# Substitutions in a minibinder against a RES domain-containing protein

The target was a RES domain-containing protein from *Chryseolinea serpens*, or possibly one domain of it.

Target sequence: MHCYRIMQERYATAPYSFSGTAKRWNPRGSNMFYAASSAALAQLEYLCIRGHVVGTQAWRMVIYEIRDETSIGEINPARLPGDWNALPHRLITQEIGKQWLASSDSPFLKVPSARLHLQFFPAEFNLLINPDFPELRNLLTVSDTVPFSFLLNA

Starting binder sequence: SEADEEILGLYEQLKKMSKEEVERVIYYREWDVADVLNVHEFAYNYTGDKKILDEIEKLLEDFPEDLSPEAKEFIEEFVRERKRQ

The two are predicted to dock like this:
């Protein structure tokens, strides 16, 4: 299957790179990055977070292929509190991501998007990716990297 | 444009902030440090004000572990090149 990540053009030459910033599913200092189940969801995530700030940079859509789909984990949405998608991020969702990362059982975890109702999970998802998983580059390959622009005020 | 004005207004807010205030912006907006740096770079490209290059250097000093090695190297070179001009 494919997954999708928007990256700044100048950083897209490092498609497995990550930041140490805390996010919904990770505390600060975690080694993970996020991709979306579709190019449309990747755009929605980016625009909801950044709005007009997307105009500061040139972007690329990185398209990954997951070689073995049996390696893909999935959270149980019943474990989520009703406010799992709140801001600031809940410690519960960050702890789920941290515990998953420490388990080393799989390089991939499907999680719901805060941009969509939970009823669309797991048909639509974000993917947590462990870049330090052994042999990751055999499991997650880059199939394409395409120039990308946000079509704002069309 | 309205988009440009919004980004410049955000820069004016960010430049006044302490490290701790910037950390809160990153957290509440779901940003990376790179997003703060991108706003500063935009303001530099728009105004030509070399004082913004010093502000970018301070952000790199304040958040040394919050950027990929590739991003940090690129931004350091960006600053070095512009300071020589």
């Amino acid at each position: 299957m494919h997954c999708y990540r928007i990256m700044q053009e100048r950083y897209a030459t490092a498609p497995y790179s990550f930041s140490g910033t805390a996010k919904r599913w990770n505390p600060r200092g975690s080694n993970m990055f996020y991709a979306a189940s579709s190019a449309a969801l990747a755009q929605l995530e980016y625009l909801c977070i950044r709005g007009h700030v997307v105009g500061t940079q040139a972007w690329r859509m990185v398209i990954y292929e997951i070689r073995d789909e049996t390696s893909i984990g999935e959270i149980n949405p019943a474990r989520l509190p009703g406010d799992w998608n709140a801001l600031p991020h809940r410690l519960i969702t960050q702890e789920i991501g941290k515990q998953w990362l420490a388990s080393s059982d799989s390089p991939f975890l499907k999680v719901p998007s805060a941009r969509l109702h939970l009823q669309f999970f797991p048909a639509e998802f974000n993917l947590l990716i462990n870049p330090d998983f052994p042999e990751l580059r055999n499991l997650l390959t880059v199939s394409d990297t395409v120039p990308f622009s946000f079509l704002l005020n069309a | 444009s309205e988009a440009d004005e919004e980004i410049l207004g955000l820069y004016e807010q960010l430049k006044k902030m302490s490290k701790e205030e910037v950390e809160r912006v990153i957290y509440y907006r779901e940003w990376d440090v790179a997003d703060v740096l991108n706003v500063h770079e935009f303001a530099y490209n728009y105004t030509g004000d070399k004082k913004i290059l010093d502000e970018i250097e301070k952000l790199l000093e304040d958040f040394p572990e919050d950027l990929s090695p590739e991003a940090k190297e690129f931004i350091e070179e960006f600053v070095r090149e512009r300071k020589r001009q």

All structures and binding changes described here were predicted by computation, and none was observed experimentally.

## 1. F74R

The binder substitution F74R was predicted to be damaging relative to the starting design, which remained the reference. In helix 5, F74 had rested against target R10 and Y11. Arginine still met Y11 and formed hydrogen bonds to target T13 and the R10 backbone, while binder E6 and I7 lost their packing with target H52. The new polar contacts apparently did not make up for the aromatic ring.

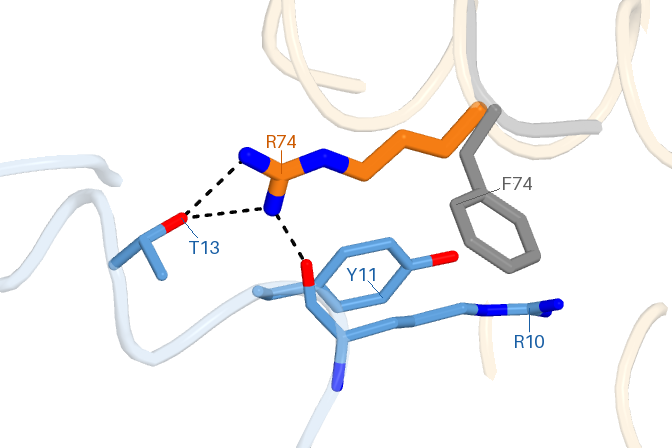
F74R is shown with target R10, Y11 and T13, with the old side chain in gray, the new one in orange and target residues in blue. Each close-up shows one of several predicted models, with close polar atoms joined by dashes; only those that persist from model to model count as bonds in the text.

## 2. D66E

D66E was predicted to be tolerated, with no clear gain, and the reference was unchanged. Both acids formed a salt bridge from this binder loop to target R28, although binder I7 lost contact with target H52 in the variant. The loop seemed able to accommodate a longer side chain that kept the negative charge.

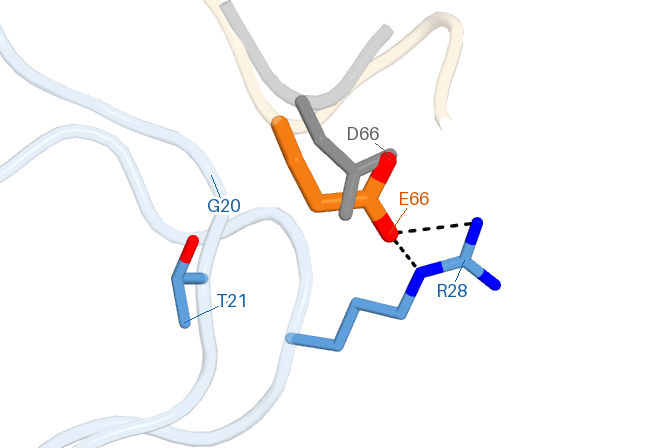
D66E is shown near target G20, T21 and R28.

## 3. E30G

Predicted to be advantageous, E30G became the new reference. The loop glutamate had formed salt bridges with target R24 and R115 and lain against I49, L87 and H89. Glycine gave up the salt bridges and only grazed the latter residues, so the contacts did not explain the gain. Burying the carboxylate may have been costly, or glycine may have suited the shape of the loop.

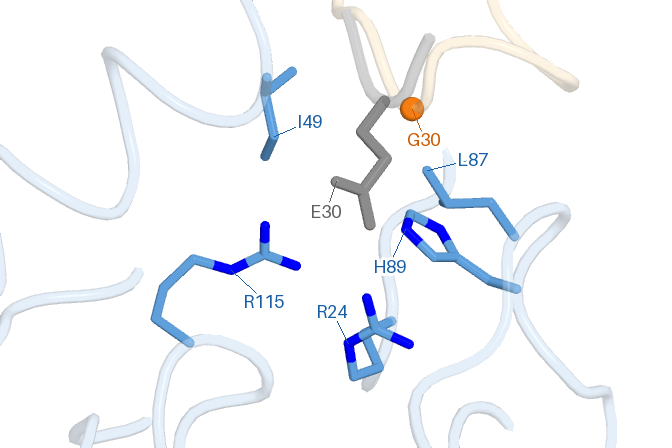
E30G is shown among target R24, I49, L87, H89 and R115.

## 4. E6I+Y27Q

Together, E6I+Y27Q were predicted to be advantageous, and both were carried forward. In helix 1, isoleucine kept the packing of E6 against target H52 without its hydrogen bond. In helix 2, Y27 had leaned on target P88, whereas glutamine only brushed L87 and P88. A nonpolar neighbor may have suited the histidine ring, but neither substitution could be credited alone.

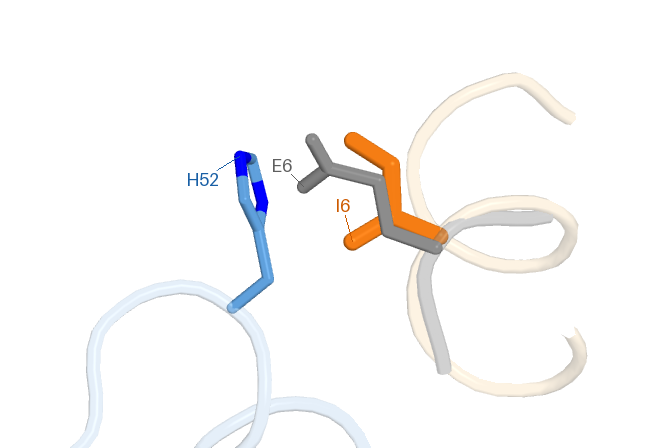
E6I is shown beside target H52.

## 5. E23K

The charge reversal E23K was predicted to be damaging and was discarded. E23, in helix 2, had formed a salt bridge with target R28, while lysine made no lasting contact with the target. Backbone hydrogen bonds from binder V33 to target T21, and from binder D66 to target S19 and G20, also disappeared. Removing an acid beside R28 probably loosened the binder's hold on the nearby target loop.

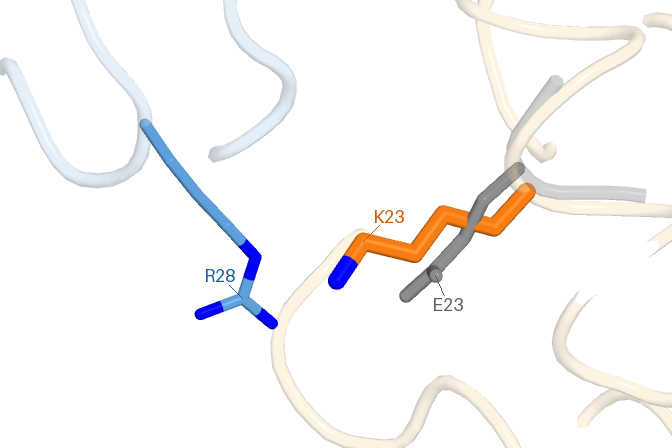
E23K is shown with target R28.

## 6. D66R

D66R was also predicted to be damaging, leaving the reference in place. Aspartate had paired with target R28 and joined hydrogen bonds with S19, G20 and T21. Arginine instead lay against R28, bringing like charges together, and binder D32 and V33 lost hydrogen bonds to the same target loop. Taken with the tolerated D66E, this suggested that charge mattered more here than exact length.

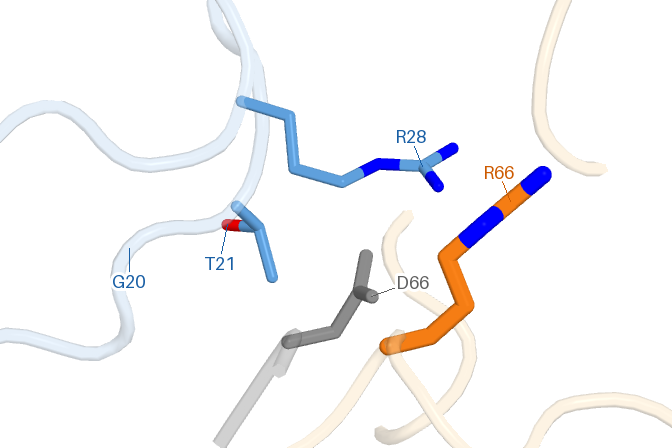
D66R is shown alongside target G20, T21 and R28.

## 7. I6Y

For I6Y, the prediction was essentially neutral, and the reference kept isoleucine. Tyrosine lay against target H52 just as isoleucine had. This helix 1 position evidently had room for an aromatic ring, but the added bulk found no new partner.

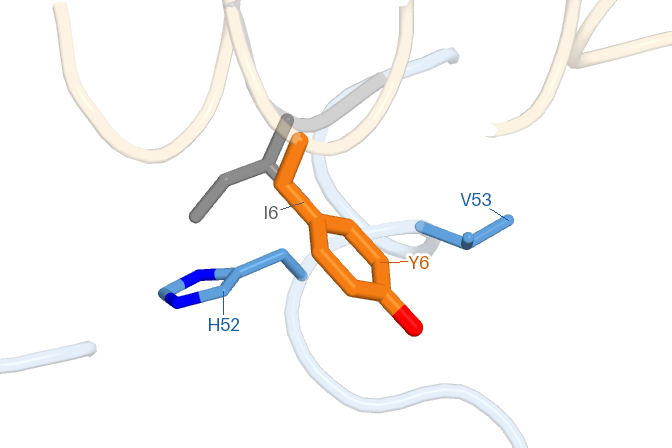
I6Y is shown next to target H52 and V53.

## 8. Q27L+D32Y

The pair Q27L+D32Y was predicted to be damaging and was not retained. Leucine restored packing with target P88. In the loop, tyrosine covered target S19, T21 and K23, replacing the hydrogen bonds of D32 to S19 and T21 and its salt bridge with K23. Binder G30 gained a backbone hydrogen bond to target K23, but binder V33 and D66 lost theirs to that target loop. The loss of aspartate's polar network was the likelier cause, though it was not tested separately.

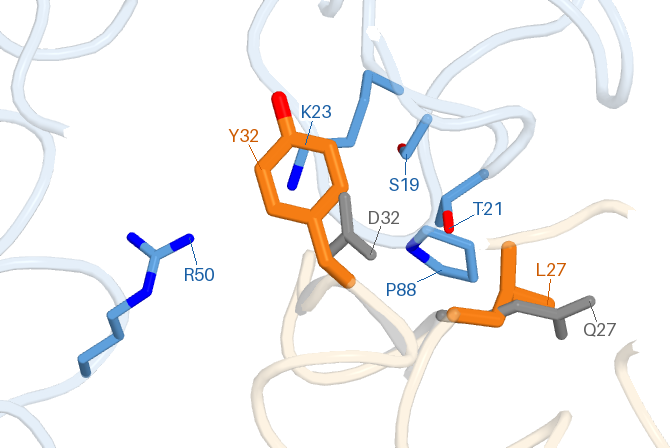
D32Y and Q27L are shown with target S19, T21, K23, R50 and P88.

## 9. I75F

I75F was predicted to be advantageous and entered the reference. Both side chains, in helix 5, made only marginal contact with target R10 and Y11. The changes lay elsewhere: binder E70 gained packing with target Y11 and a hydrogen bond to S17, while binder D66 lost hydrogen bonds to target S19, G20 and T21. The larger ring may have acted indirectly, adjusting how helix 5 sat on the target.

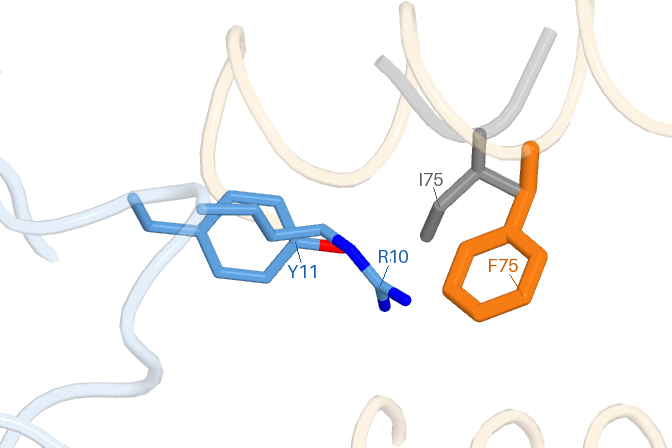
I75F is shown near target R10 and Y11.

## 10. V33A+L37F

The helix 3 substitutions V33A+L37F were predicted to be advantageous, and this variant became the reference. Position 33 kept its backbone hydrogen bond to target T21, and neither residue at position 37 engaged the target consistently. Binder D66 gained backbone hydrogen bonds with target G20 and T21, and binder A3 met target H52, while binder D32 lost packing with T21. Repacking within the binder may have positioned its loop better, although the pair's separate effects were unresolved.

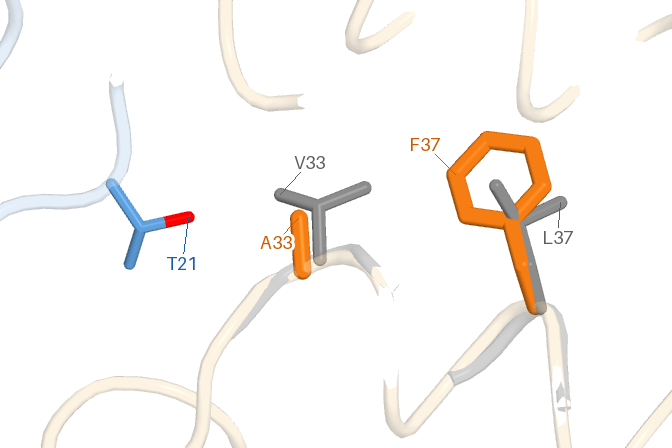
V33A and L37F are shown with target T21.

## 11. L67Q+E70S

L67Q+E70S was predicted to be severely damaging and was dropped. Glutamine reached target T21 from the loop, where leucine had only skimmed S19 and G20. Serine in helix 5 scarcely reached target Y11, whereas E70 had lain against Y11 and A14 and hydrogen-bonded to S17. Binder D66 also lost backbone hydrogen bonds to target T21, and binder A3 left target H52. The shorter residue at 70 and the more polar one at 67 could both have contributed.

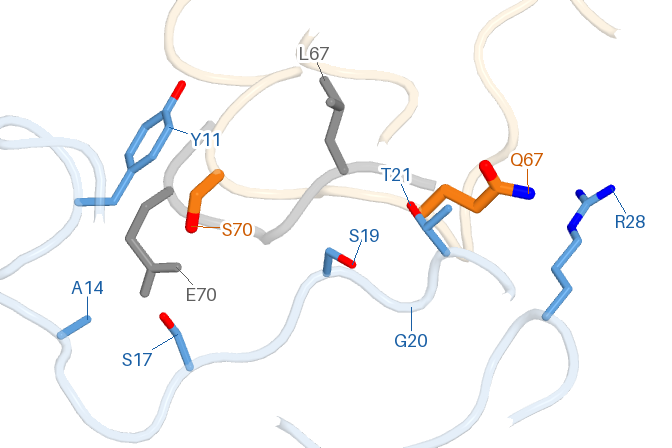
E70S and L67Q are shown amid target Y11, A14, S17, S19, G20, T21 and R28.

## 12. F42Y

F42Y was predicted to be tolerated but offered no advantage, so the reference stood. Either ring in helix 3 rested on target T56, and the added hydroxyl formed no hydrogen bond with the target. Binder A3 again lost contact with target H52, which suggested that this contact was dispensable.

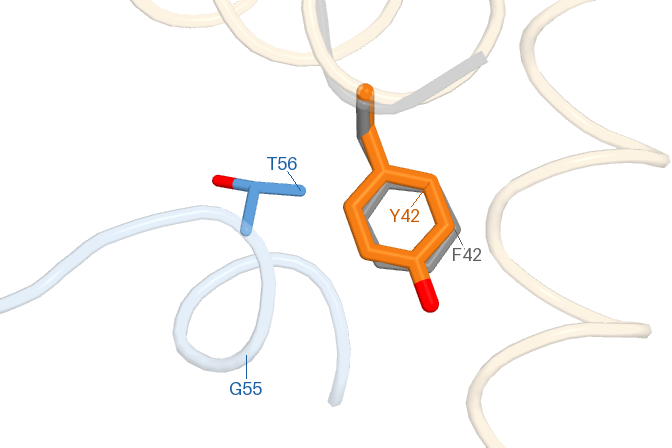
F42Y is shown by target G55 and T56.

## 13. L10V+E41D

With L10V+E41D, the predicted damage was large, and neither substitution was kept. Valine in helix 1 made closer contact with target V53 than leucine had. In helix 3, however, aspartate lost the salt bridge to target R10 and the hydrogen bond to Q57 that E41 had made. Binder A3, D66 and E70 also lost contacts. Aspartate was probably too short to reach its partners despite having the same charge, though L10V may also have disturbed the binder's own packing.

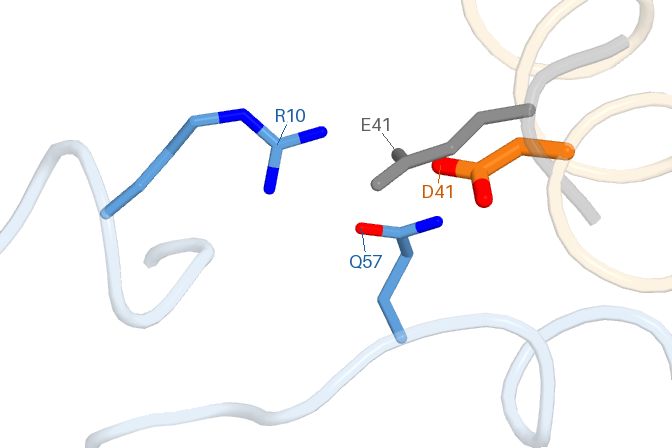
E41D is shown with target R10 and Q57.

## 14. F74M

F74M was predicted to be damaging, and phenylalanine stayed in the reference. Methionine still lay against target R10 and Y11, but binder N38 lost its hydrogen bond to target Q8, and binder E70 and A3 lost packing with target Y11 and H52, respectively. Since arginine had also fared worse here, a flat, rigid ring appeared to suit this surface better than a flexible chain.

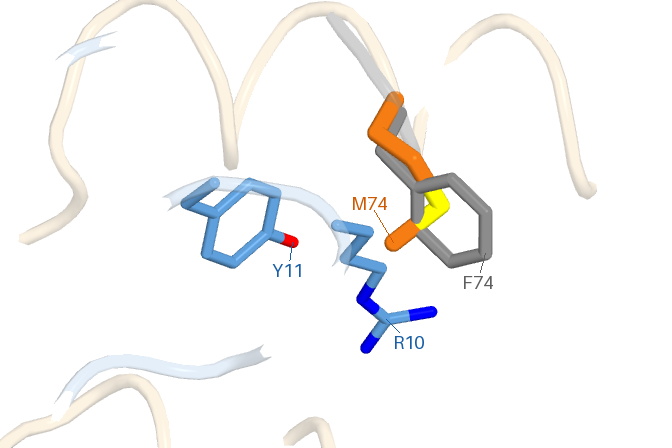
F74M is shown against target R10 and Y11.

## 15. G30S+N38H

The variant G30S+N38H was predicted to be strongly damaging and was set aside. Serine added packing with target I49 and a hydrogen bond to H89. Histidine in helix 3 preserved the hydrogen bonds of N38 to target Q8 and Q57, added one to Y11 and extended the packing. These richer contacts did not account for the result. Crowding by histidine or the loss of glycine's backbone freedom remained possible explanations.

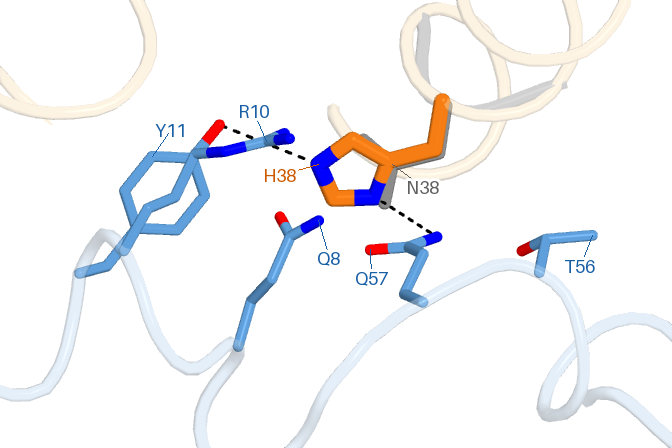
N38H is shown among target Q8, R10, Y11, T56 and Q57.

## 16. I7L+A33V

I7L+A33V was predicted to be tolerated, without displacing the reference. Leucine in helix 1 kept target H52 and T56 as neighbors and exchanged G55 for V53. Valine retained the backbone hydrogen bond to target T21; binder D32 regained packing there, and binder A3 lost target H52. This neutral reversion hinted that L37F had supplied the gain in variant 10, although I7L could have masked a cost.

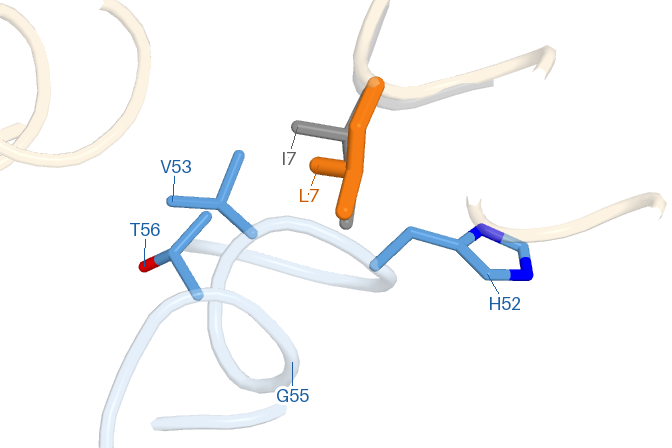
I7L is shown with target H52, V53, G55 and T56.

## 17. I6L

No appreciable change was predicted for I6L, and the reference was retained. Leucine met target H52 as isoleucine and tyrosine had. Position 6 therefore seemed to accept sizable hydrophobic side chains with little preference for shape.

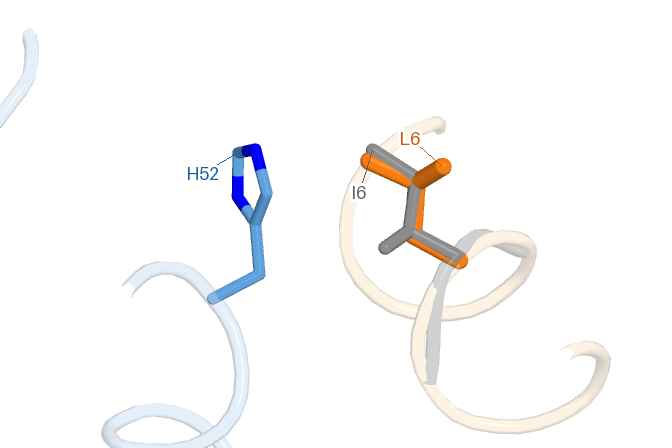
I6L is shown adjacent to target H52.

## 18. A33D+E65Q

In combination, A33D+E65Q were predicted to be damaging and were not adopted. Aspartate kept the backbone hydrogen bond to target T21, and the loop glutamine made only glancing contact with target G20 and R28. Binder D66 lost its backbone pairing with T21, and binder A3 its contact with target H52. An acid beside binder D32 may have been unfavorable, as may the removal of negative charge near target R28.

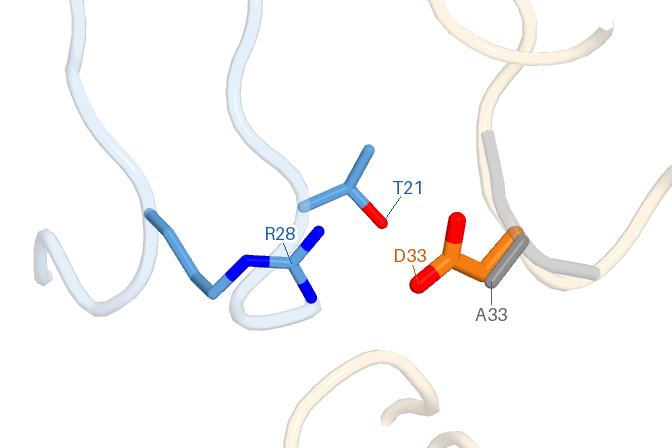
A33D is shown near target T21 and R28.

## 19. A3L+I7V

A3L+I7V was predicted to be tolerated, with no net benefit, and the reference did not change. Leucine kept contact with target H52 and extended to G55. Valine kept T56 but lost H52 and G55. The larger residue may have filled space vacated by the smaller one a turn away on helix 1.

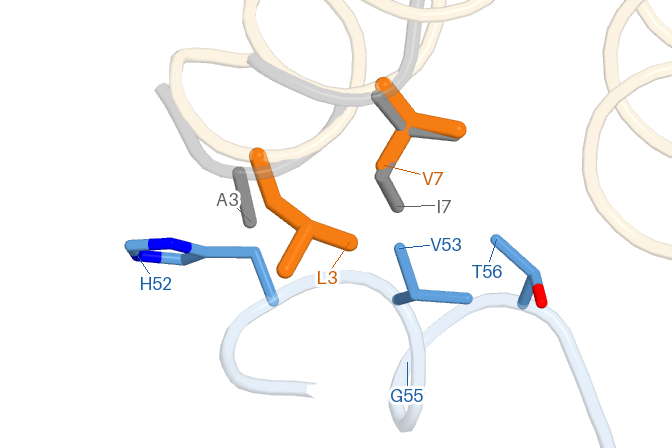
I7V and A3L are shown with target H52, V53, G55 and T56.

## Final design and target preferences

The best design was variant 10, which carried E6I, Y27Q, E30G, V33A, L37F and I75F. It was predicted to bind far better than the starting design, and its interface was modelled with confidence.

Final binder sequence: SEADEIILGLYEQLKKMSKEEVERVIQYRGWDAADVFNVHEFAYNYTGDKKILDEIEKLLEDFPEDLSPEAKEFFEEFVRERKRQ

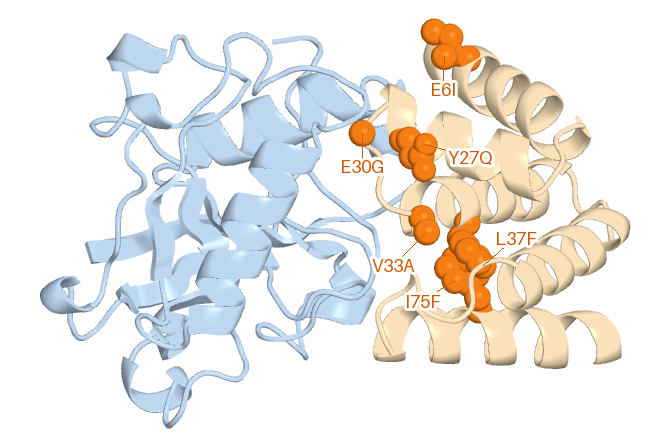
The final complex is shown with the target in pale blue, the binder in pale orange and side chains differing from the start as orange spheres.

The predictions favored acidic binder residues facing the target's basic side chains: E23 and an acid at 66 near R28, and, on the evidence of paired substitutions, D32 at K23 and the full reach of E41 at R10. They also favored an aromatic F74 against target R10 and Y11, and retention of binder E70 at target Y11, A14 and S17 and binder N38 at target Q8 and Q57. Binder Y28, W31, D35 and V39 completed the interface at target P88, I49, R50 and V53, but were never varied.

The target surface from H52 to T56 accepted a range of hydrophobic side chains at binder positions 3, 6 and 7, and either tested ring at 42. Glycine at 30 and phenylalanine at 75 were favored despite little direct contact, as was F37 together with A33.

The predictions argued against positive charge near target R28 and flexible replacements for binder F74. Less conclusively, they disfavored shortening binder E41 or E70, enlarging D32 or N38, and placing an acid at 33. Additional contacts alone were not a reliable sign of better predicted binding.